# Reading a nanobody interface on a NUDIX hydrolase

The starting design is a 125-residue nanobody modelled against a NUDIX hydrolase from Actinomycetota. Nothing here has been tested experimentally; structures and outcomes alike are model-based predictions.

Target: MRSPTDGWTTCGLGHRHWGLVGAAGLLVHRPGTNGVEVLLQHRVAWSHHGDTWGTPGGALHRHESAADGALREAGEELGLRAADLVLGVESVDDHGGWSYTTVLATPTGPLEAADLELDAESTGVAWVTLAAPGVPLHPGFERSLRTLRPLLGA

Starting nanobody: QVQLVESGGGLVQTGGSLRLSCAASGRTDSIRVMGWFRQAPGKEREFVSSIYLRSGKTFYANSVKGRFTISRDNAKNTVYLQMNSLKAEDTAVYYCAAAERGNGRLYLASIYDYWGQGTQVTVSS

Numbering is sequential along each chain, with no antibody scheme. The nanobody sits mainly on the target's Ala113 to Thr123 stretch, a bit of helix followed by an acidic loop. Arg32 in CDR1 meets the helical part, CDR2 lies against Glu117 to Ala120 and reaches Glu76 on another helix, and CDR3 follows the loop. Each variant is built on, and compared with, the best design so far, called the reference.

## 1. F59W, R105V, L106I

The binder's Phe59 (CDR2) rests on target Asp119 and Ala120. In CDR3, Arg105 forms backbone-to-backbone hydrogen bonds with Ala120 and Ser122 and leans on Thr123, while Leu106 pairs its backbone with Ala120 and also packs there.

The set is a predicted loss for binding, and no reliable pose emerges. A larger ring or two beta-branched side chains could disturb the fit, but their effects can't be separated.

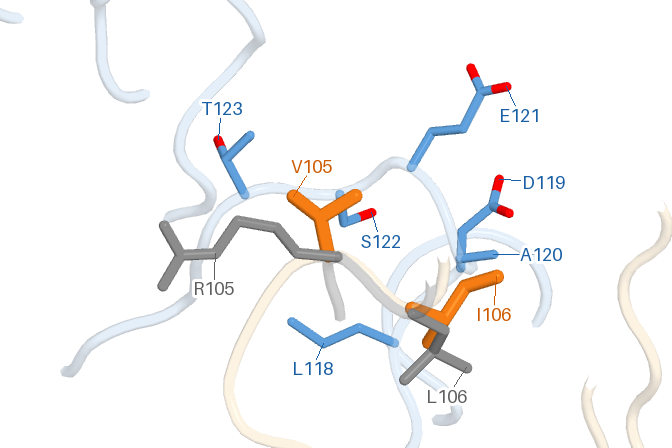
R105V and L106I laid onto the reference pose near target Leu118 to Thr123, with old side chains gray, new ones orange and target residues blue. Throughout, dashed lines are the polar contacts of just the one model drawn; only those that persist from model to model count as bonds in the text.

## 2. G102D, R105Y, L106N

This changes the same backbone-pairing residues plus the binder's Gly102, which grazes target Leu116 and Glu117.

In the model, the combination seems to hurt binding badly, leaving the placement uncertain. Aspartate near Glu117 may be repelled, and asparagine would be a poorer nonpolar partner for Ala120.

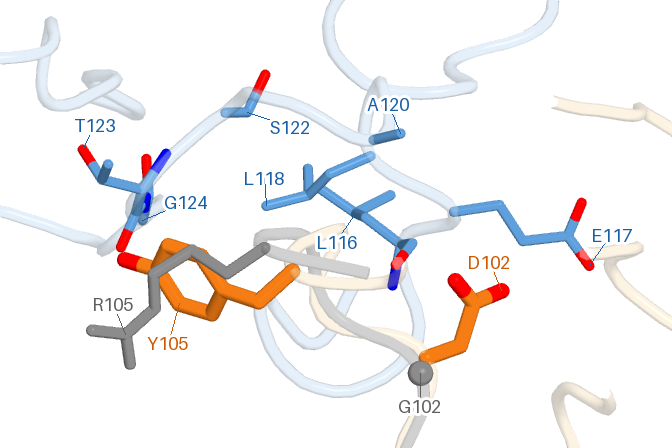
R105Y and G102D laid onto the reference pose near target Leu116, Glu117, Ser122 and Thr123.

## 3. K57R, Y107L

The binder's Lys57 (CDR2) hydrogen-bonds to the backbone of target Glu76, and Tyr107 (CDR3) lies against Ala120 and Glu121.

Going by the prediction, this is likely a large improvement, and it becomes the reference. Arg57 keeps the Glu76 bond and adds a salt bridge with Asp119, while Leu107 rests on Glu121. Arginine's broad guanidinium group plausibly spans both partners better than lysine's amine, though this variant alone can't divide the credit.

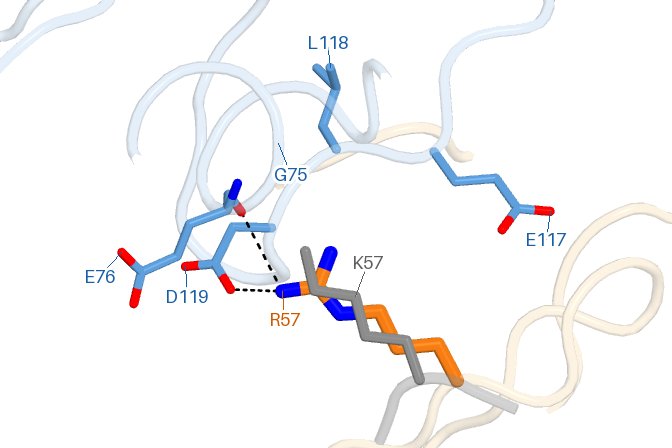
K57R among target Gly75, Glu76, Glu117 and Asp119.

## 4. R57K

The binder's Arg57, which links target Glu76 and Asp119, returns to lysine while Leu107 stays.

The reversal is a computed loss for binding. Lys57 only brushes Gly75, Glu76 and Glu117. The binder's Leu107 also comes off Glu121, although its Arg54 regains a salt bridge with Glu117 that the starting design had. Since both side chains are positive, arginine's reach and hydrogen-bonding geometry probably make the difference.

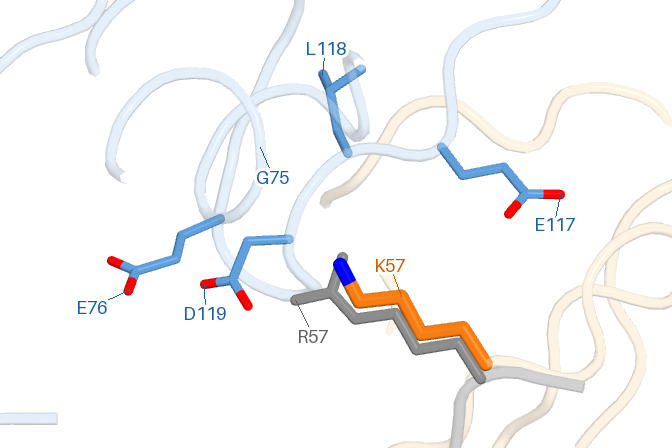
R57K beside target Glu76, Glu117 and Asp119.

## 5. G104N, L106R

The binder's Gly104 (CDR3) skims target Leu118, Asp119, Ala120 and Ser122. Leu106 holds Ala120 through backbone bonding and packing.

These substitutions seem to hurt predicted binding severely, with no dependable pose. Asparagine may crowd the loop, or arginine may suit Ala120 poorly despite the acids nearby.

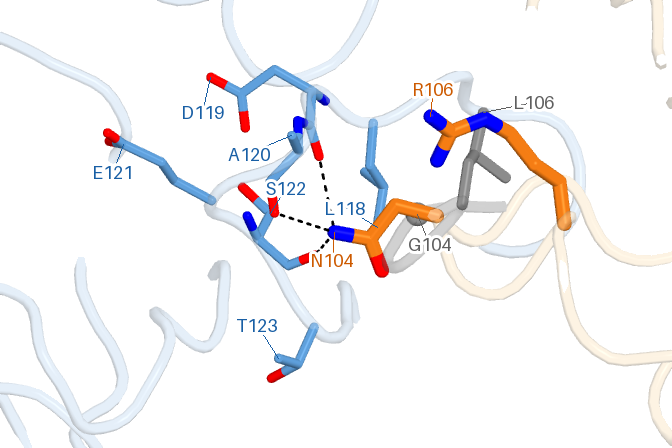
G104N and L106R along target Leu118 to Thr123.

## 6. R54G, R105T, L107Y

The binder's Arg54 (CDR2) sits near the like-charged target Arg81. Arg105 pairs with the loop backbone, and Leu107 contacts Glu121.

The trio is likely a major setback, as modelled, and has no settled position on the target. Any relief of repulsion is apparently outweighed, perhaps by glycine's flexibility or the CDR3 changes.

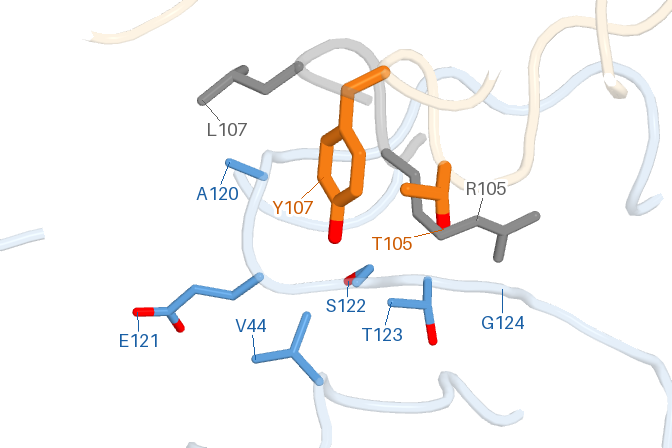
R105T and L107Y near target Val44 and Ala120 to Thr123.

## 7. D29S, R57K, L107Y

The binder's Asp29 (CDR1) has no lasting target contact. The other substitutions restore the starting residues in place of Arg57, on Glu76 and Asp119, and Leu107, on Glu121.

This is a large predicted loss for binding. Ser29 makes no steady contact either, Lys57 keeps only its Glu76 bond, and Tyr107 just grazes target Trp46 and Ala120. Arg54 again bridges to Glu117, but Arg105 and Leu106 both lose hold of Ala120. The drop exceeds that of R57K alone, hinting that Leu107 helps seat CDR3, though D29S clouds the comparison.

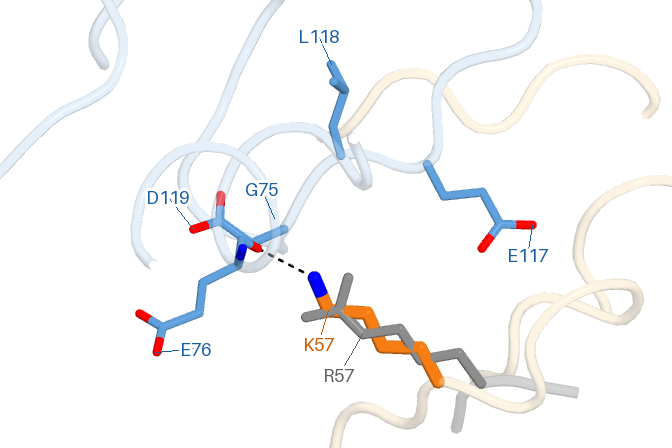
R57K near target Gly75, Glu76 and Asp119.

## 8. S55D, R101Q, N103H

The binder's Ser55 (CDR2) hydrogen-bonds to target Glu117. In CDR3, Arg101 lightly touches Ala114, and Asn103 bonds to the backbone of Ala113 and Leu116 while resting on Leu118.

Together they seem to hurt modelled binding greatly, and no trustworthy pose results. Putting a carboxylate against Glu117 is an obvious suspect, but it isn't tested alone.

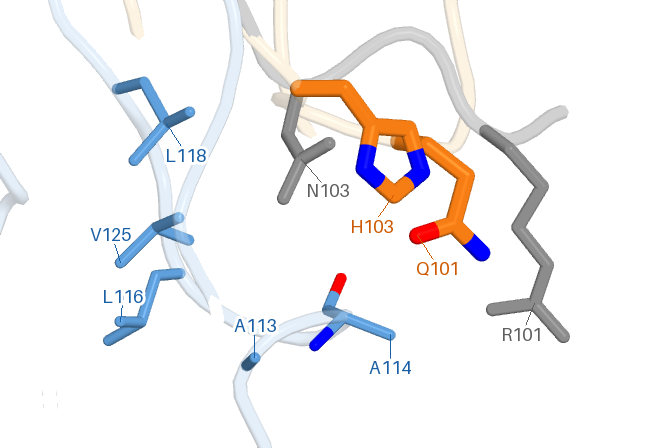
N103H and R101Q near target Ala113, Ala114, Leu116 and Leu118.

## 9. R54G, R57K, F59L

All three sit in the binder's CDR2: Arg54 near target Arg81, Arg57 on Glu76 and Asp119, and Phe59 over Asp119 and Ala120.

The prediction makes this a likely setback, and a large one, with the pose unresolved. R57K is already unfavorable alone, and losing the phenyl ring may further weaken the hold around Asp119.

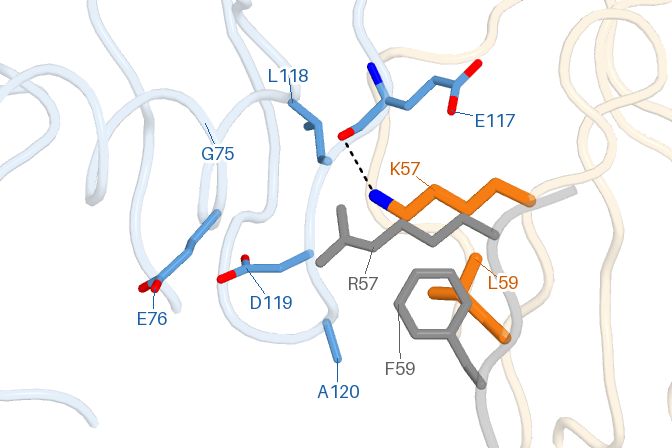
R57K and F59L near target Glu76, Asp119 and Ala120.

## 10. R54A

This trims the binder's Arg54, whose notable neighbor in the reference is the positive target Arg81.

R54A is a predicted gain for binding and becomes the reference. Ala54 hardly contacts Glu117, but Arg57 adds a bond to the Glu117 backbone, Asn103 bonds to the Leu118 backbone, and Leu107 now reaches Ala120. Removing the charge clash probably lets the rest of the interface settle in.

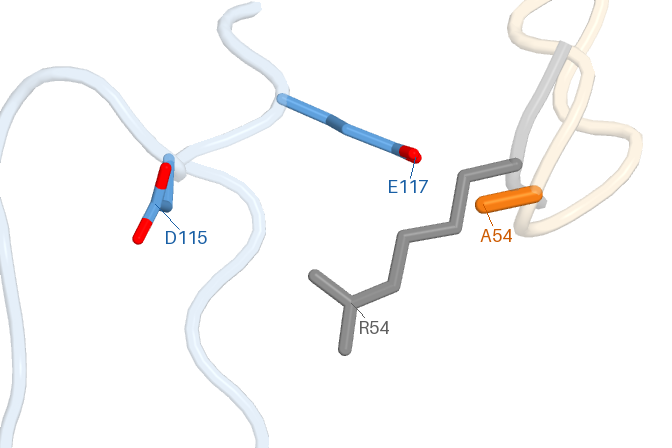
R54A near target Asp115 and Glu117.

## 11. N103Y, G104S

The binder's Asn103 now bonds to the backbone of target Leu116 and Leu118 and packs against Leu118. Gly104 lies close along the loop.

The pair seems to hurt computed binding heavily, and the model can't place it reliably. Tyrosine lacks asparagine's compact amide, and even serine may be too much at 104.

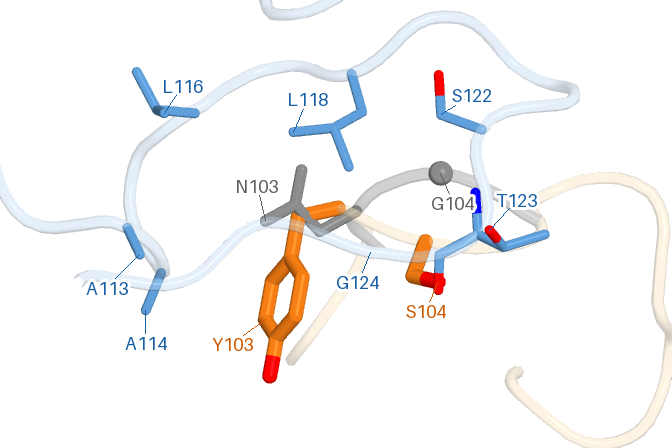
N103Y and G104S near target Leu116, Leu118, Ser122 and Thr123.

## 12. A54H

The binder's Ala54 makes only glancing contact with target Glu117.

In the model, A54H is likely a wash, so the reference stays. His54 touches Glu117 just as lightly, while binder Arg32 and Asn103 lose backbone bonds to Leu116 and Leu118, respectively. Histidine is mostly uncharged at neutral pH, which fits the idea that arginine's problem here is its charge.

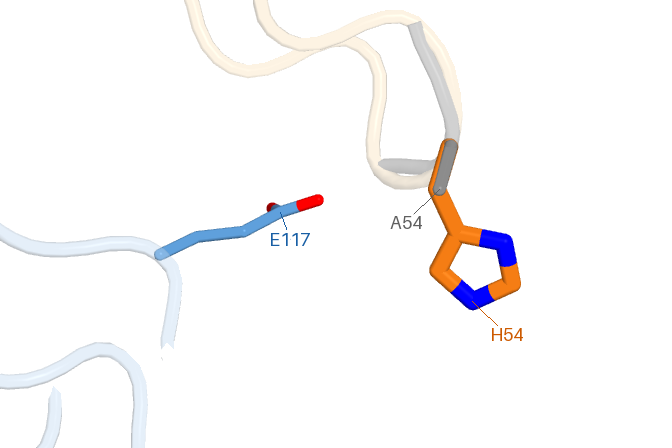
A54H beside target Glu117.

## 13. G104L

The binder's Gly104, which skims target Leu118 to Ala120 and Ser122, is changed on its own.

G104L is a large predicted loss for binding, with no convincing pose. The position may have no room for a side chain, or CDR3 may need a backbone shape that glycine adopts most easily. Either would fit the asparagine and serine variants too.

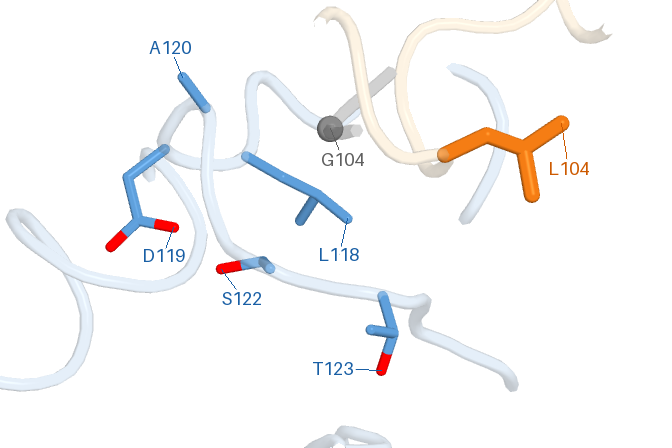
G104L near target Leu118, Asp119, Ala120 and Ser122.

## 14. Y52R

The binder's Tyr52 (CDR2) lies against target Glu117 and Leu118 and hydrogen-bonds to the Leu118 backbone.

Y52R seems to hurt predicted binding sharply and leaves the docking uncertain. Even beside an acid, a flexible positive side chain apparently can't replace a rigid ring that both packs and bonds.

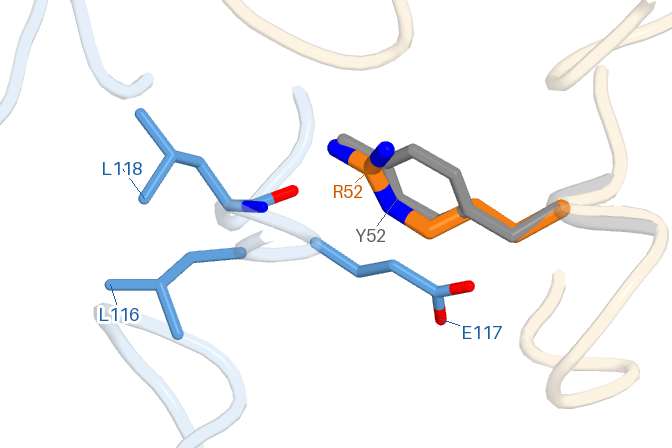
Y52R laid onto the reference pose near target Leu116, Glu117 and Leu118.

## 15. R57K, N103Y, G104S

The binder's Arg57 ties together target Glu76, Glu117 and Asp119, while Asn103 and Gly104 sit by Leu118.

This is likely a severe setback in the model, again without a clear pose. That agrees with variants 4 and 11, where its parts were each unfavorable.

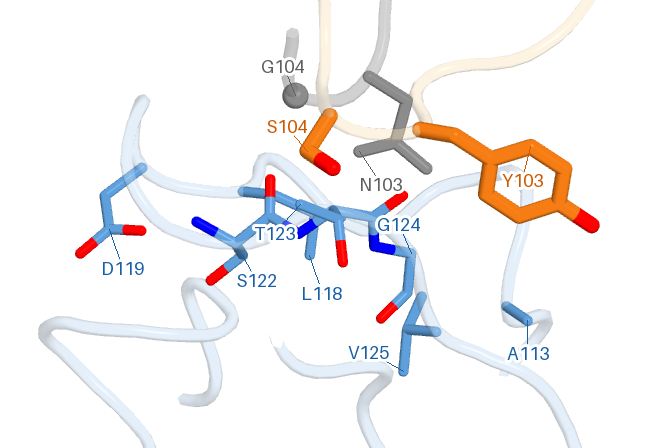
N103Y and G104S near target Leu118, Asp119, Ser122 and Thr123.

## 16. Y52F, R105D

The binder's Tyr52 packs on and bonds to target Leu118, and Arg105 runs alongside Ala120, Ser122 and Thr123.

The pair is a large computed loss for binding, and no firm placement is found. Phenylalanine drops the hydroxyl, and aspartate brings negative charge to an acidic loop. Either could be responsible.

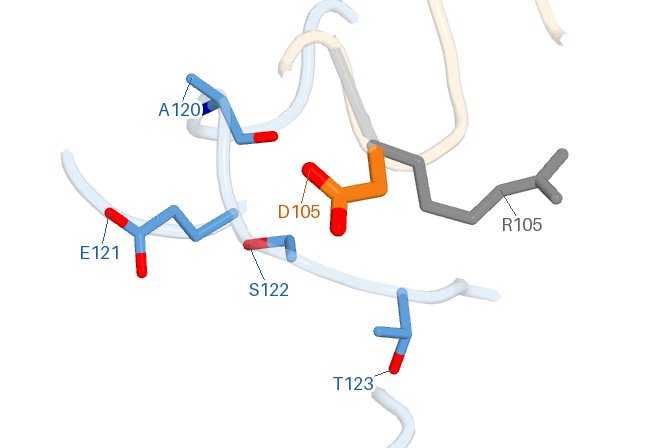
R105D laid onto the reference pose beside target Ala120 to Thr123.

## 17. Y52L, R105H, L106W

These replace the binder's Tyr52, on target Glu117 and Leu118, and the Arg105 and Leu106 pair that bonds to the loop backbone.

The set seems to hurt modelled binding badly and yields no credible pose. Backbone bonds need no particular side chain in principle, but new rings may shift CDR3 out of register, while Leu52 gives up both ring and hydroxyl.

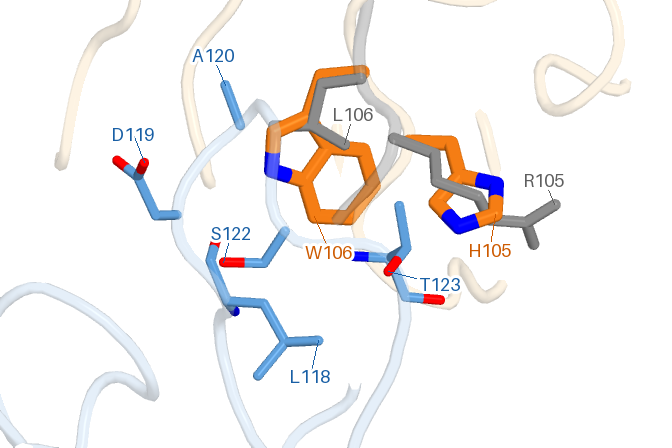
R105H and L106W laid onto the reference pose along target Leu118 to Thr123.

## 18. A54H, T58A, N103Q

The binder's Ala54 grazes target Glu117, and Thr58 (CDR2) has no persistent contact. Asn103 bonds to the Leu116 and Leu118 backbone and rests on Leu118.

The prediction says this is likely an improvement, and it becomes the reference. His54 still only grazes Glu117, and Ala58 makes no steady contact. Gln103 bonds to the backbone of Ala113 and Leu116 and packs against both Ala114 and Leu118. With A54H about neutral alone, the longer amide is the most plausible cause, though an indirect effect of T58A can't be excluded.

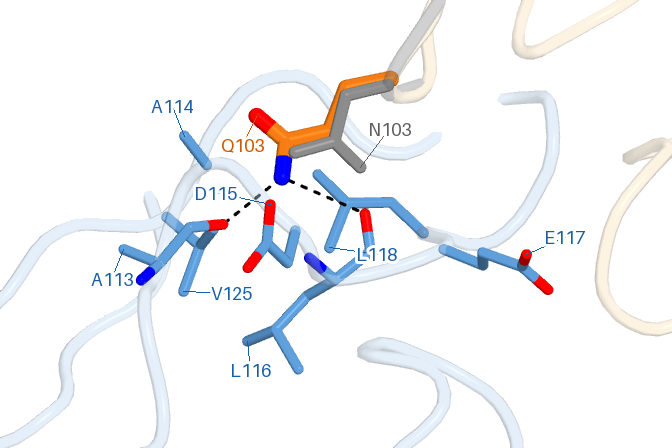
N103Q among target Ala113, Ala114, Leu116 and Leu118.

## The resulting design and what the target wants

Variant 18 is the overall best, carrying R54H, K57R, T58A, N103Q and Y107L relative to the start. Its predicted binding is far better than the starting design's, though the modelled interface is only moderately confident.

Final nanobody: QVQLVESGGGLVQTGGSLRLSCAASGRTDSIRVMGWFRQAPGKEREFVSSIYLHSGRAFYANSVKGRFTISRDNAKNTVYLQMNSLKAEDTAVYYCAAAERGQGRLLLASIYDYWGQGTQVTVSS

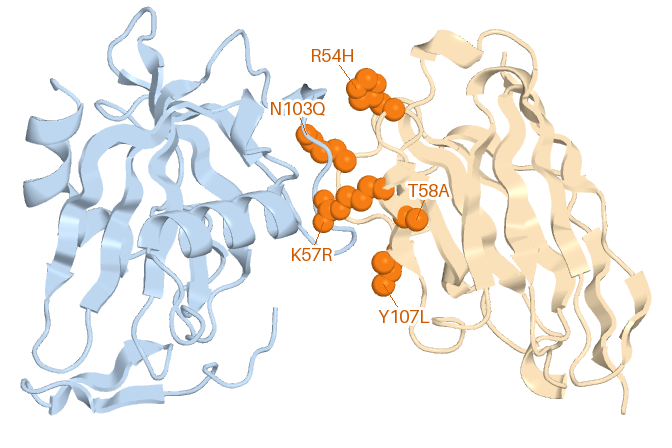
The whole final complex, target pale blue and binder pale orange, with side chains that differ from the start as orange spheres.

The predictions favor a binder that hydrogen-bonds extensively to the target's backbone from Ala113 to Ser122. In CDR2, that means arginine at 57 to link Glu76, Glu117 and Asp119, tyrosine at 52 against Leu118, and alanine or histidine at 54. In CDR3, they favor an amide at 103, probably glutamine, glycine at 104, and probably leucine at 107.

The binder's Ser55, Phe59, Arg105 and Leu106 look worth keeping, although they are only ever changed in combinations. Arg32, which holds target Ala114 and Asp115, is never varied.

The predictions disfavor lysine at 57, arginine at 52, bulk at 104 and, less directly, new acids facing the loop. Positive charge needs careful placement even on this acidic surface: it appears to help beside target Asp119 and to cost near Arg81.